The target is the Lrp/AsnC ligand binding domain-containing protein from Tateyamaria omphalii.

Target sequence: MTTCVFIQIRCRPGSTYKVAEEIALREIHSELYSTSGDYDLLTKVYIPEGQDVGKYINDELLDIEGIERSLTTMTFKVF

Starting nanobody, numbered sequentially along the chain: QVQLVESGGGLVQAGGSLRLSCAASGSISSINTMGWYRQAPGKQRELVAAIFSDGRTRYADSVKGRFTISRDNAKNTVYLQMNSLKPGDTAVYYCNLNQFEGGSLTKYWGQGTQVTVSS

Co-folded model of the target and the binder:
């Protein structure tokens, strides 16, 4: 069963496009948006079956230079 | 909309060189990332090289020192110079362009060009 998560990412000032470009190269997201407010990017990610959500995100996304913090929102049901 | 057209693939002996080109046309943002991916039969597509909007480059470890990515901004064209080719470089090579459109990231792909390295 594939788990869908949404990740809000806050970037160092001036780094948002650099971070977005790195995310795009990794081919892990299904959607990626620039956003206003406390966070700079919003990405939708389907976690592969059998993977631990936290570990997958850490290994595949959060090592990108320029990310200050992130907030992962789990989903339970698609309406 | 963006169209990508690859050229330069073919058959080459191990140790040889090829130069791939990819011309982008259409509504191209000044902020974009262009690159090359490859896929061999039975394997996952993998990044080969990318060039960012600020001129930084990225290379897969397996091609570092042998391949060079460059771009001509006036022509919206990206090049991949492939030297010291090995049989393991045999794959379909796809050109890629990523850019934001209306606040979301859109990925564009070429049709692919075959590179075959004979031993």
């Amino acid at each position: 069963m594939t788990t869908c998560v949404f990740i809000q990412i806050r970037c160092r000032p001036g780094s948002t496009y650099k971070v977005a470009e790195e995310i795009a190269l990794r081919e892990i997201h299904s959607e990626l948006y620039s956003t206003s407010g406390d966070y700079d990017l919003l990405t939708k990610v389907y976690i592969p079956e059998g993977q631990d959500v936290g570990k997958y995100i850490n290994d595949e996304l959060l090592d990108i230079e320029g990310i200050e913090r992130s907030l992962t929102t789990m989903t339970f049901k698609v309406f | 909309q963006v169209q990508l057209v690859e050229s330069g693939g073919g058959l080459v002996q191990a140790g040889g060189s090829l130069r791939l080109s990819c011309a982008a046309s259409g509504s191209i943002s000044s902020i974009n990332t262009m690159g090359w991916y490859r896929q061999a039969p039975g394997k996952q597509r993998e990044l080969v090289a990318a060039i960012f909007s600020d001129g930084r480059t990225r290379y897969a470890d397996s091609v570092k020192g042998r391949f060079t990515i460059s771009r001509d901004n006036a022509k919206n064209t990206v090049y991949l110079q492939m030297n010291s080719l090995k049989p393991g470089d045999t794959a379909v090579y796809y050109c890629n362009l990523n850019q934001f459109e209306g606040g979301s990231l859109t990925k564009y792909w070429g049709q692919g060009t075959q590179v075959t390295v004979s031993s």

All structures and outcomes here are computed, with the effect of each swap inferred from a prediction of the complex rather than measured.

The first design makes the swap R58L in the binder's CDR2, where the arginine forms a salt bridge with the target's E22. It ranks worse than the starting nanobody, which remains the current lead. The variant cannot be placed reliably on the target, so its contacts are unknown. Leucine removes the charge and puts a hydrocarbon side chain beside a charged part of the target, and the position may simply prefer something polar.

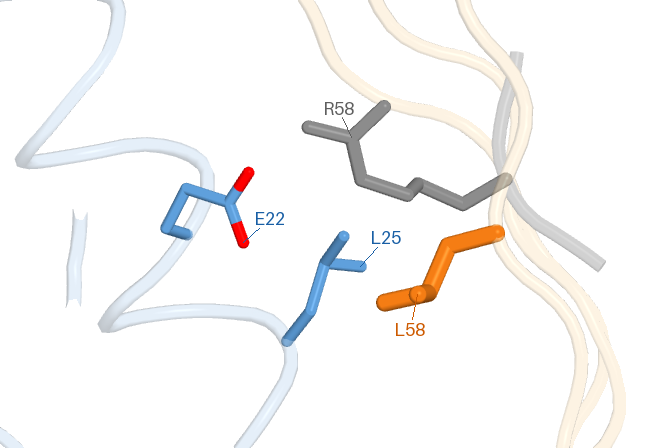
R58L is shown near target E22 and L25, with the old side chain in gray, the new one in orange and the target's residues in blue. These views use one predicted model apiece and draw its polar contacts as dashes; the text follows the consensus of the predictions, so the two can differ.

R56E/L105G changes two loops at once. In CDR2, R56 forms salt bridges with target E21 and E22, while in CDR3, L105 lies against target A24 and L32 and shares a backbone hydrogen bond with L32. The pair is predicted to be harmless, but brings no gain and is not kept. E56 finds a new partner in the target's K18, which also pairs with binder D54 and touches binder F52. G105 retains the backbone bond, although binder F100 loses target Y17 and binder K107 no longer rests against target A24. The new charge pairs may offset these losses, but the two effects cannot be separated.

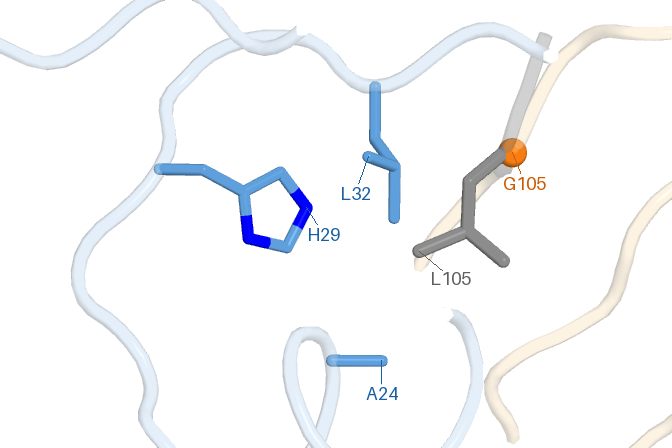
L105G is shown with target A24, H29 and L32.

G103K adds a long, charged side chain to CDR3, at a glycine whose backbone hydrogen-bonds to that of target S34. The ranking is essentially unchanged, and the glycine stays. K103 makes the same backbone bond and gains no other partner, while the binder's framework residue W109 loses touch with target E27. Position 103 appears to contribute through its main chain, which would explain why a lysine adds nothing.

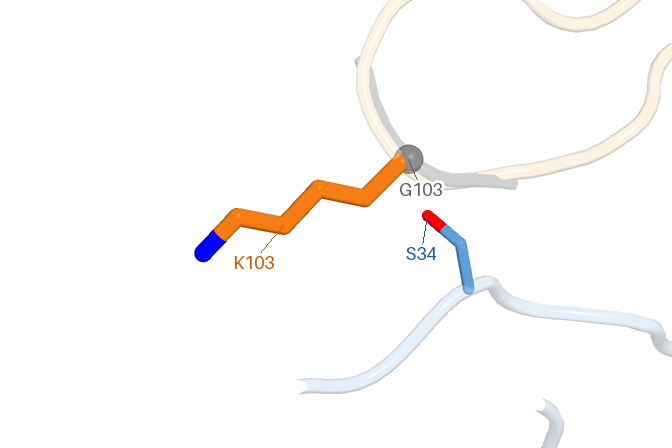
G103K is shown beside target S34.

Next comes F52Y in CDR2, where the phenylalanine sits against E21, E22 and L25 on a target helix. This design is expected to be a much weaker binder and is dropped. No dependable structure of the complex emerges. Tyrosine differs only by a hydroxyl at the tip of the ring, so a plausible reading is that the site has no room for a longer side chain.

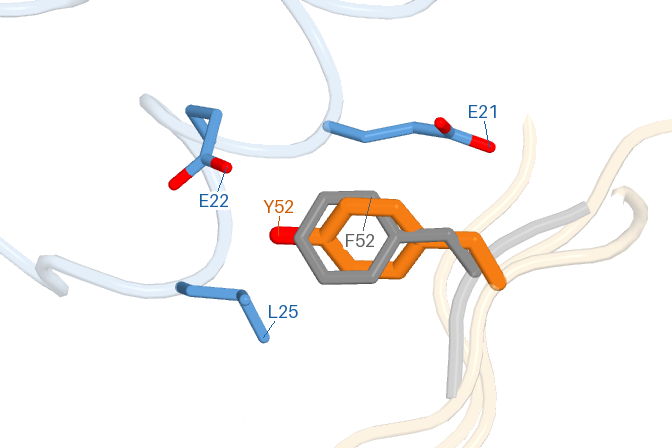
F52Y is shown with target E21, E22 and L25, the variant laid onto the earlier design's pose.

S53T/R58E alters two polar CDR2 residues: S53 hydrogen-bonds to target E21, and R58 pairs with target E22. The combination is computed to be neutral, leaving the current lead in place. T53 has no consistent contact with the target, and E58 sits close to the like charge of E22. These contacts look poorer and do not explain the result. They do suggest that the salt bridge from position 58 is dispensable, and that leucine's problem there has more to do with being nonpolar.

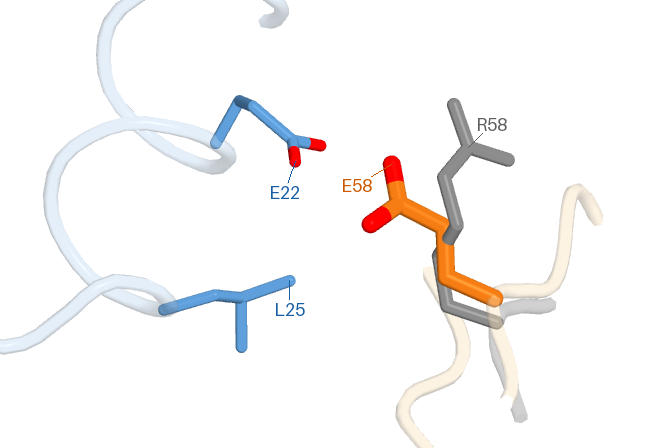
R58E is shown with target E22 and L25.

L105E puts an acid in place of the CDR3 leucine that touches target A24 and L32 and bonds to the L32 backbone. Little change in affinity is expected, and the swap is not adopted. E105 keeps both the backbone bond and the side-chain contact with L32, and it trades A24 for a hydrogen bond to target H29. Elsewhere, binder T33 loses its hydrogen bond to target E21, and binder K107 its packing against A24. Leucine, glycine and glutamate all preserve the main-chain bond, which probably accounts for the tolerance at this position.

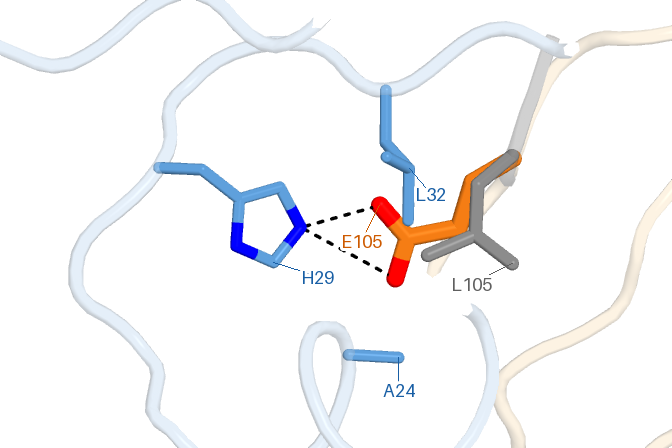
L105E is shown among target A24, H29 and L32.

F100Y modifies the CDR3 ring that nestles among target Y17, A20, L32 and Y33. The swap is computed to be highly unfavorable, so the phenylalanine is retained. The prediction does not settle on a binding mode for the variant. This part of the target, where a helix meets a strand, is largely hydrophobic, and a hydroxyl pushed into it may give up its water without finding a hydrogen-bond partner.

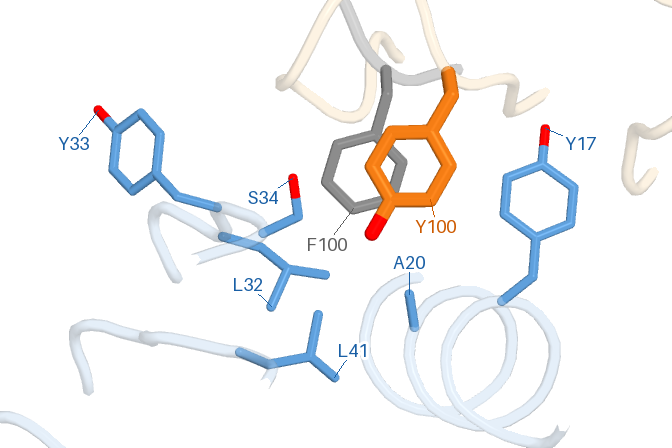
F100Y is shown with target Y17, A20, L32, Y33, S34 and L41.

F52W returns to the CDR2 phenylalanine that lies over target E21, E22 and L25. It ranks far worse than the current lead and is discarded. As with tyrosine, the placement of the binder is too uncertain to read contacts from. Both replacements are larger than phenylalanine, which points to crowding against the target helix as the likely cause.

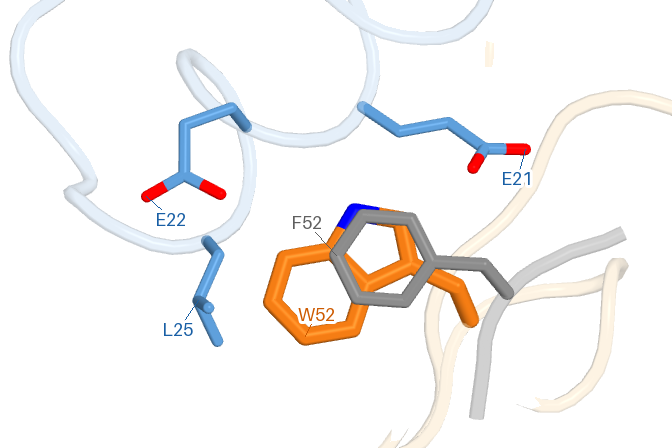
F52W is shown against target E21, E22 and L25.

In CDR3, S104E replaces a serine that touches the ring of target Y33. The change is expected to reduce affinity and is left behind. The modelled complex is unreliable, so any explanation is tentative. The neighbors at binder positions 103 and 105 hold this stretch against a target strand, and a carboxylate may be a poor match for the aromatic surface that position 104 then faces.

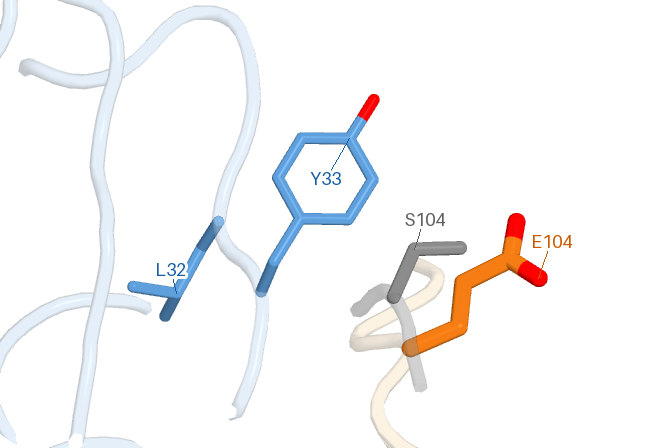
S104E is shown with target L32 and Y33, the variant laid onto the earlier design's pose.

S104I/L105M changes that same serine, next to target Y33, together with the leucine that contacts target A24 and L32. This design ranks better and becomes the current lead, carrying both swaps forward. I104 lies against Y33. M105 keeps A24, L32 and the backbone bond and also reaches target A20, while binder K107 loses its packing against A24. Isoleucine offers the tyrosine ring a nonpolar surface and suits an extended backbone, and flexible methionine can stretch further along the gap between helix and strand. Either or both could be responsible, since neither swap is tested alone.

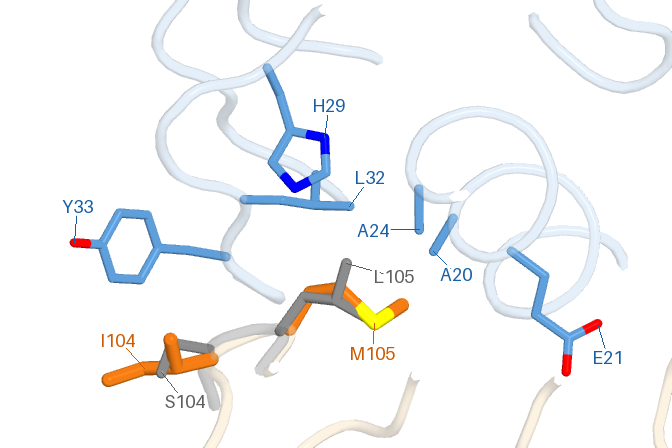
S104I/L105M is shown with target A20, E21, A24, H29, L32 and Y33.

F100Y is now made in the new lead, where the phenylalanine touches target Y17, A20, Y33 and S34. It is predicted to be very harmful here too, and is rejected. Once more there is no trustworthy arrangement of the two proteins. The same result with different CDR3 neighbors strengthens the inference that this site disfavors the hydroxyl itself.

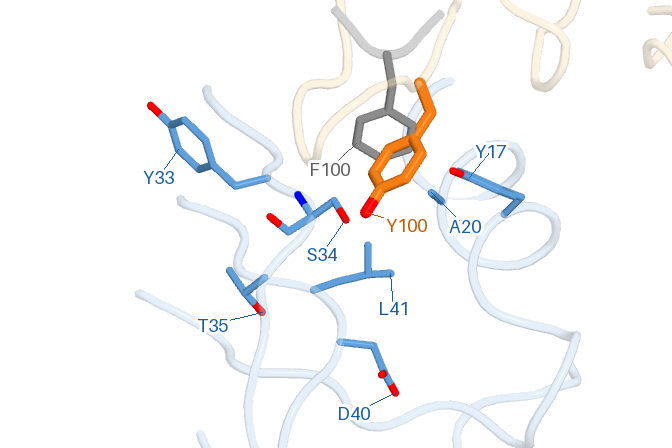
F100Y is shown with target Y17, A20, Y33, S34, T35, D40 and L41, the variant laid onto the earlier design's pose.

N98V exchanges a CDR3 asparagine that rests against target A24. The resulting design is expected to be a weaker binder, so N98 stays. Its position on the target is not well defined, and the contacts offer no explanation. Valine might seem a natural partner for alanine, but its branched shape may fit badly, or the asparagine's amide may help support the loop.

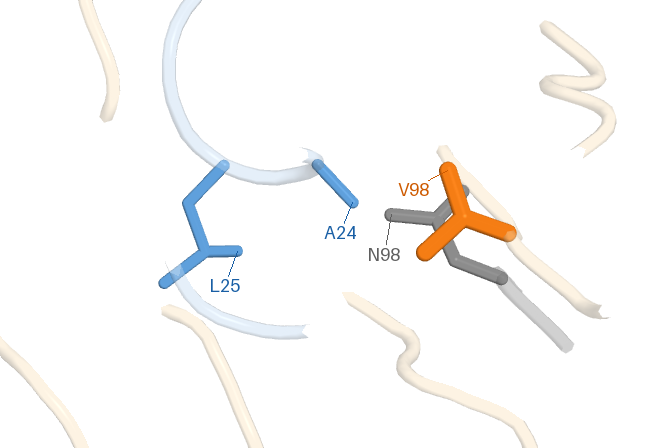
N98V is shown near target A24 and L25.

F52S removes the CDR2 ring that covers target E21, E22 and L25. The swap is computed to be favorable, and this design takes over as the current lead. S52 still touches E21 and L25, and the surrounding contacts shift. In CDR1, the backbone of N32 gains a hydrogen bond to target E21, and T33 meets target A24. In the framework, Y37 moves its hydrogen bond from the backbone of target L25 to target E27, R45 loses its salt bridge with E27, and A50 leaves L25. With tyrosine and tryptophan both disfavored, the likely lesson is about size: even phenylalanine may prop the binder away from the helix, and serine lets CDR1 settle closer.

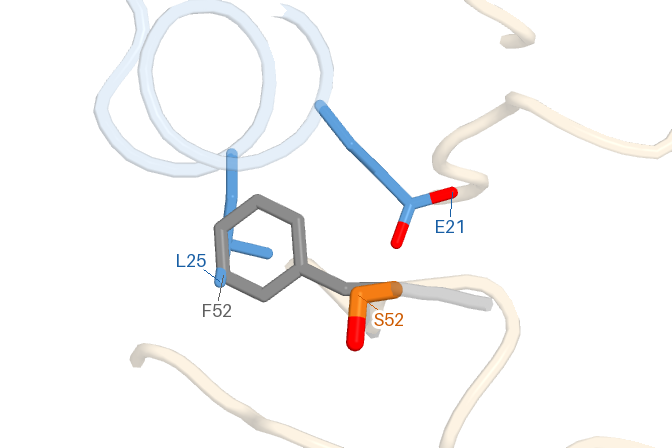
F52S is shown with target E21 and L25, the old binder laid onto the new pose.

N96R lengthens a residue at the base of CDR3 that only grazes target E27. It is expected to enhance affinity and is carried forward in a new lead. R96 forms a salt bridge with E27, while binder K107 gives up the one it had with that residue. Binder I31 gains contact with target E21, L47 with target E27 and R56 with target L25, though binder F100 loses target Y33. Arginine has the reach and charge to engage this acidic loop residue, and it is probably better placed to do so than the lysine.

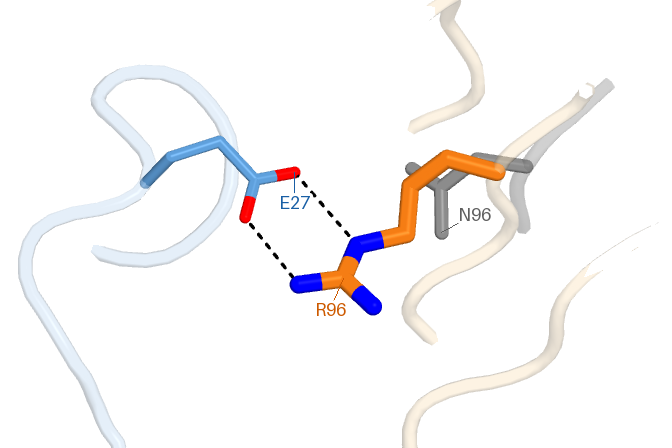
N96R is shown with target E27.

R58K is a conservative swap at a CDR2 residue whose surroundings have changed. In the current lead, R58 lies along target L25 and R26, close to the positive charge of R26, and forms a salt bridge with target E60. The lysine design ranks about level with the lead and is not kept. K58 touches R26 and hydrogen-bonds to its backbone, but the E60 pairing is gone and binder R56 loses target L25. Again, position 58 seems to accept a long polar side chain without depending on any particular salt bridge.

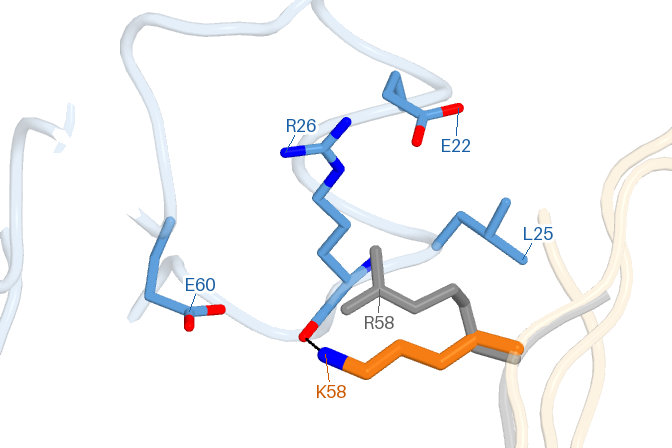
R58K is shown with target E22, L25, R26 and E60.

N32S/F100W combines a swap in CDR1, where the backbone of binder N32 bonds to target E21, with one in CDR3, where F100 now touches target Y17 and S34. Together they are predicted to be harmless, with no advantage over the current lead, which stands. S32 preserves the backbone bond. W100 contacts target A20, L32, Y33 and S34 but not Y17, and binder G103 gains a further hydrogen bond to S34, while binder I31 loses target E21. The gains and losses may roughly cancel.

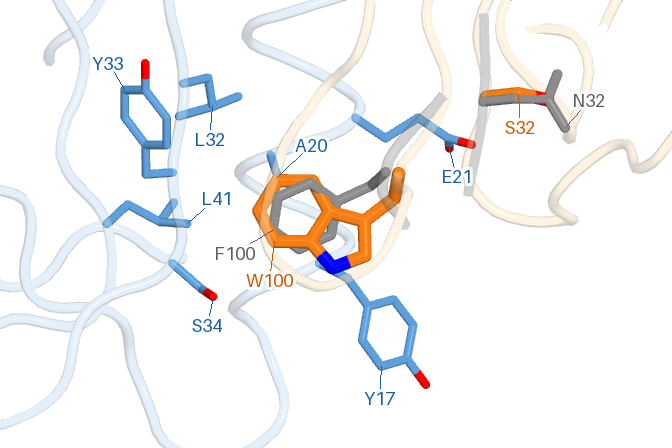
N32S/F100W is shown with target Y17, A20, E21, L32, Y33, S34 and L41.

F100W by itself tests the larger ring in place of the phenylalanine against target Y17 and S34. Affinity is expected to stay about the same, and the lead is unchanged. W100 keeps both neighbors and adds target A20, L32 and Y33, and the extra bond from binder G103 to S34 appears again. Wider contact does not translate into a better ranking. The result suggests that N32S has little effect, and that tyrosine's difficulty here comes from its hydroxyl, since a bulkier ring is accommodated.

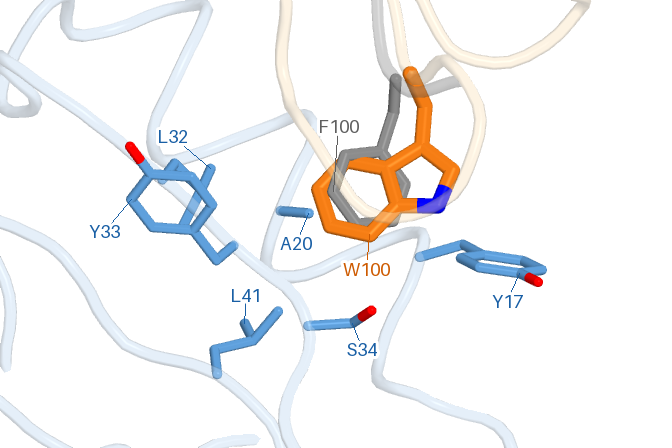
F100W is shown with target Y17, A20, L32, Y33, S34 and L41.

The best design overall carries F52S/N96R/S104I/L105M. It ranks far better than the starting nanobody, and its interface is predicted with confidence.

Final sequence: QVQLVESGGGLVQAGGSLRLSCAASGSISSINTMGWYRQAPGKQRELVAAISSDGRTRYADSVKGRFTISRDNAKNTVYLQMNSLKPGDTAVYYCRLNQFEGGIMTKYWGQGTQVTVSS

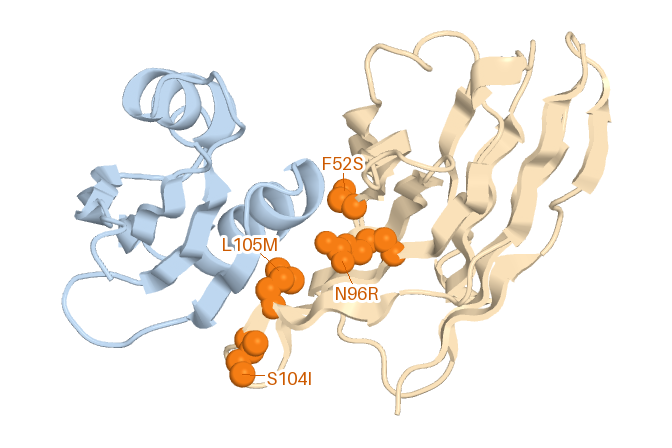
The whole final complex is shown with the target in pale blue, the binder in pale orange and the side chains that differ from the start as orange spheres.

The predictions favor a binder that fits closely against the target helix from Y17 to L25, engages the loop at E27, and runs CDR3 along the strand from L32 to S34. At the helix, they favor a small residue such as serine at binder position 52, with binder S53, R56 and the backbone of N32 gathered around target E21. At the loop, they favor arginine at binder position 96 to pair with target E27, supported by hydrogen bonds from binder Y37 and N98.

Along the strand, the backbone bonds from binder positions 103 and 105 persist through varied side chains. The favored combination is isoleucine at 104 against target Y33 and methionine at 105 reaching toward target A20, with phenylalanine or tryptophan at 100 in the hydrophobic site beside target Y17. Binder position 58 tolerates a range of long polar residues.

The predictions argue most strongly against tyrosine or tryptophan at binder position 52 and tyrosine at 100, and also against leucine at 58, valine at 98 and glutamate at 104.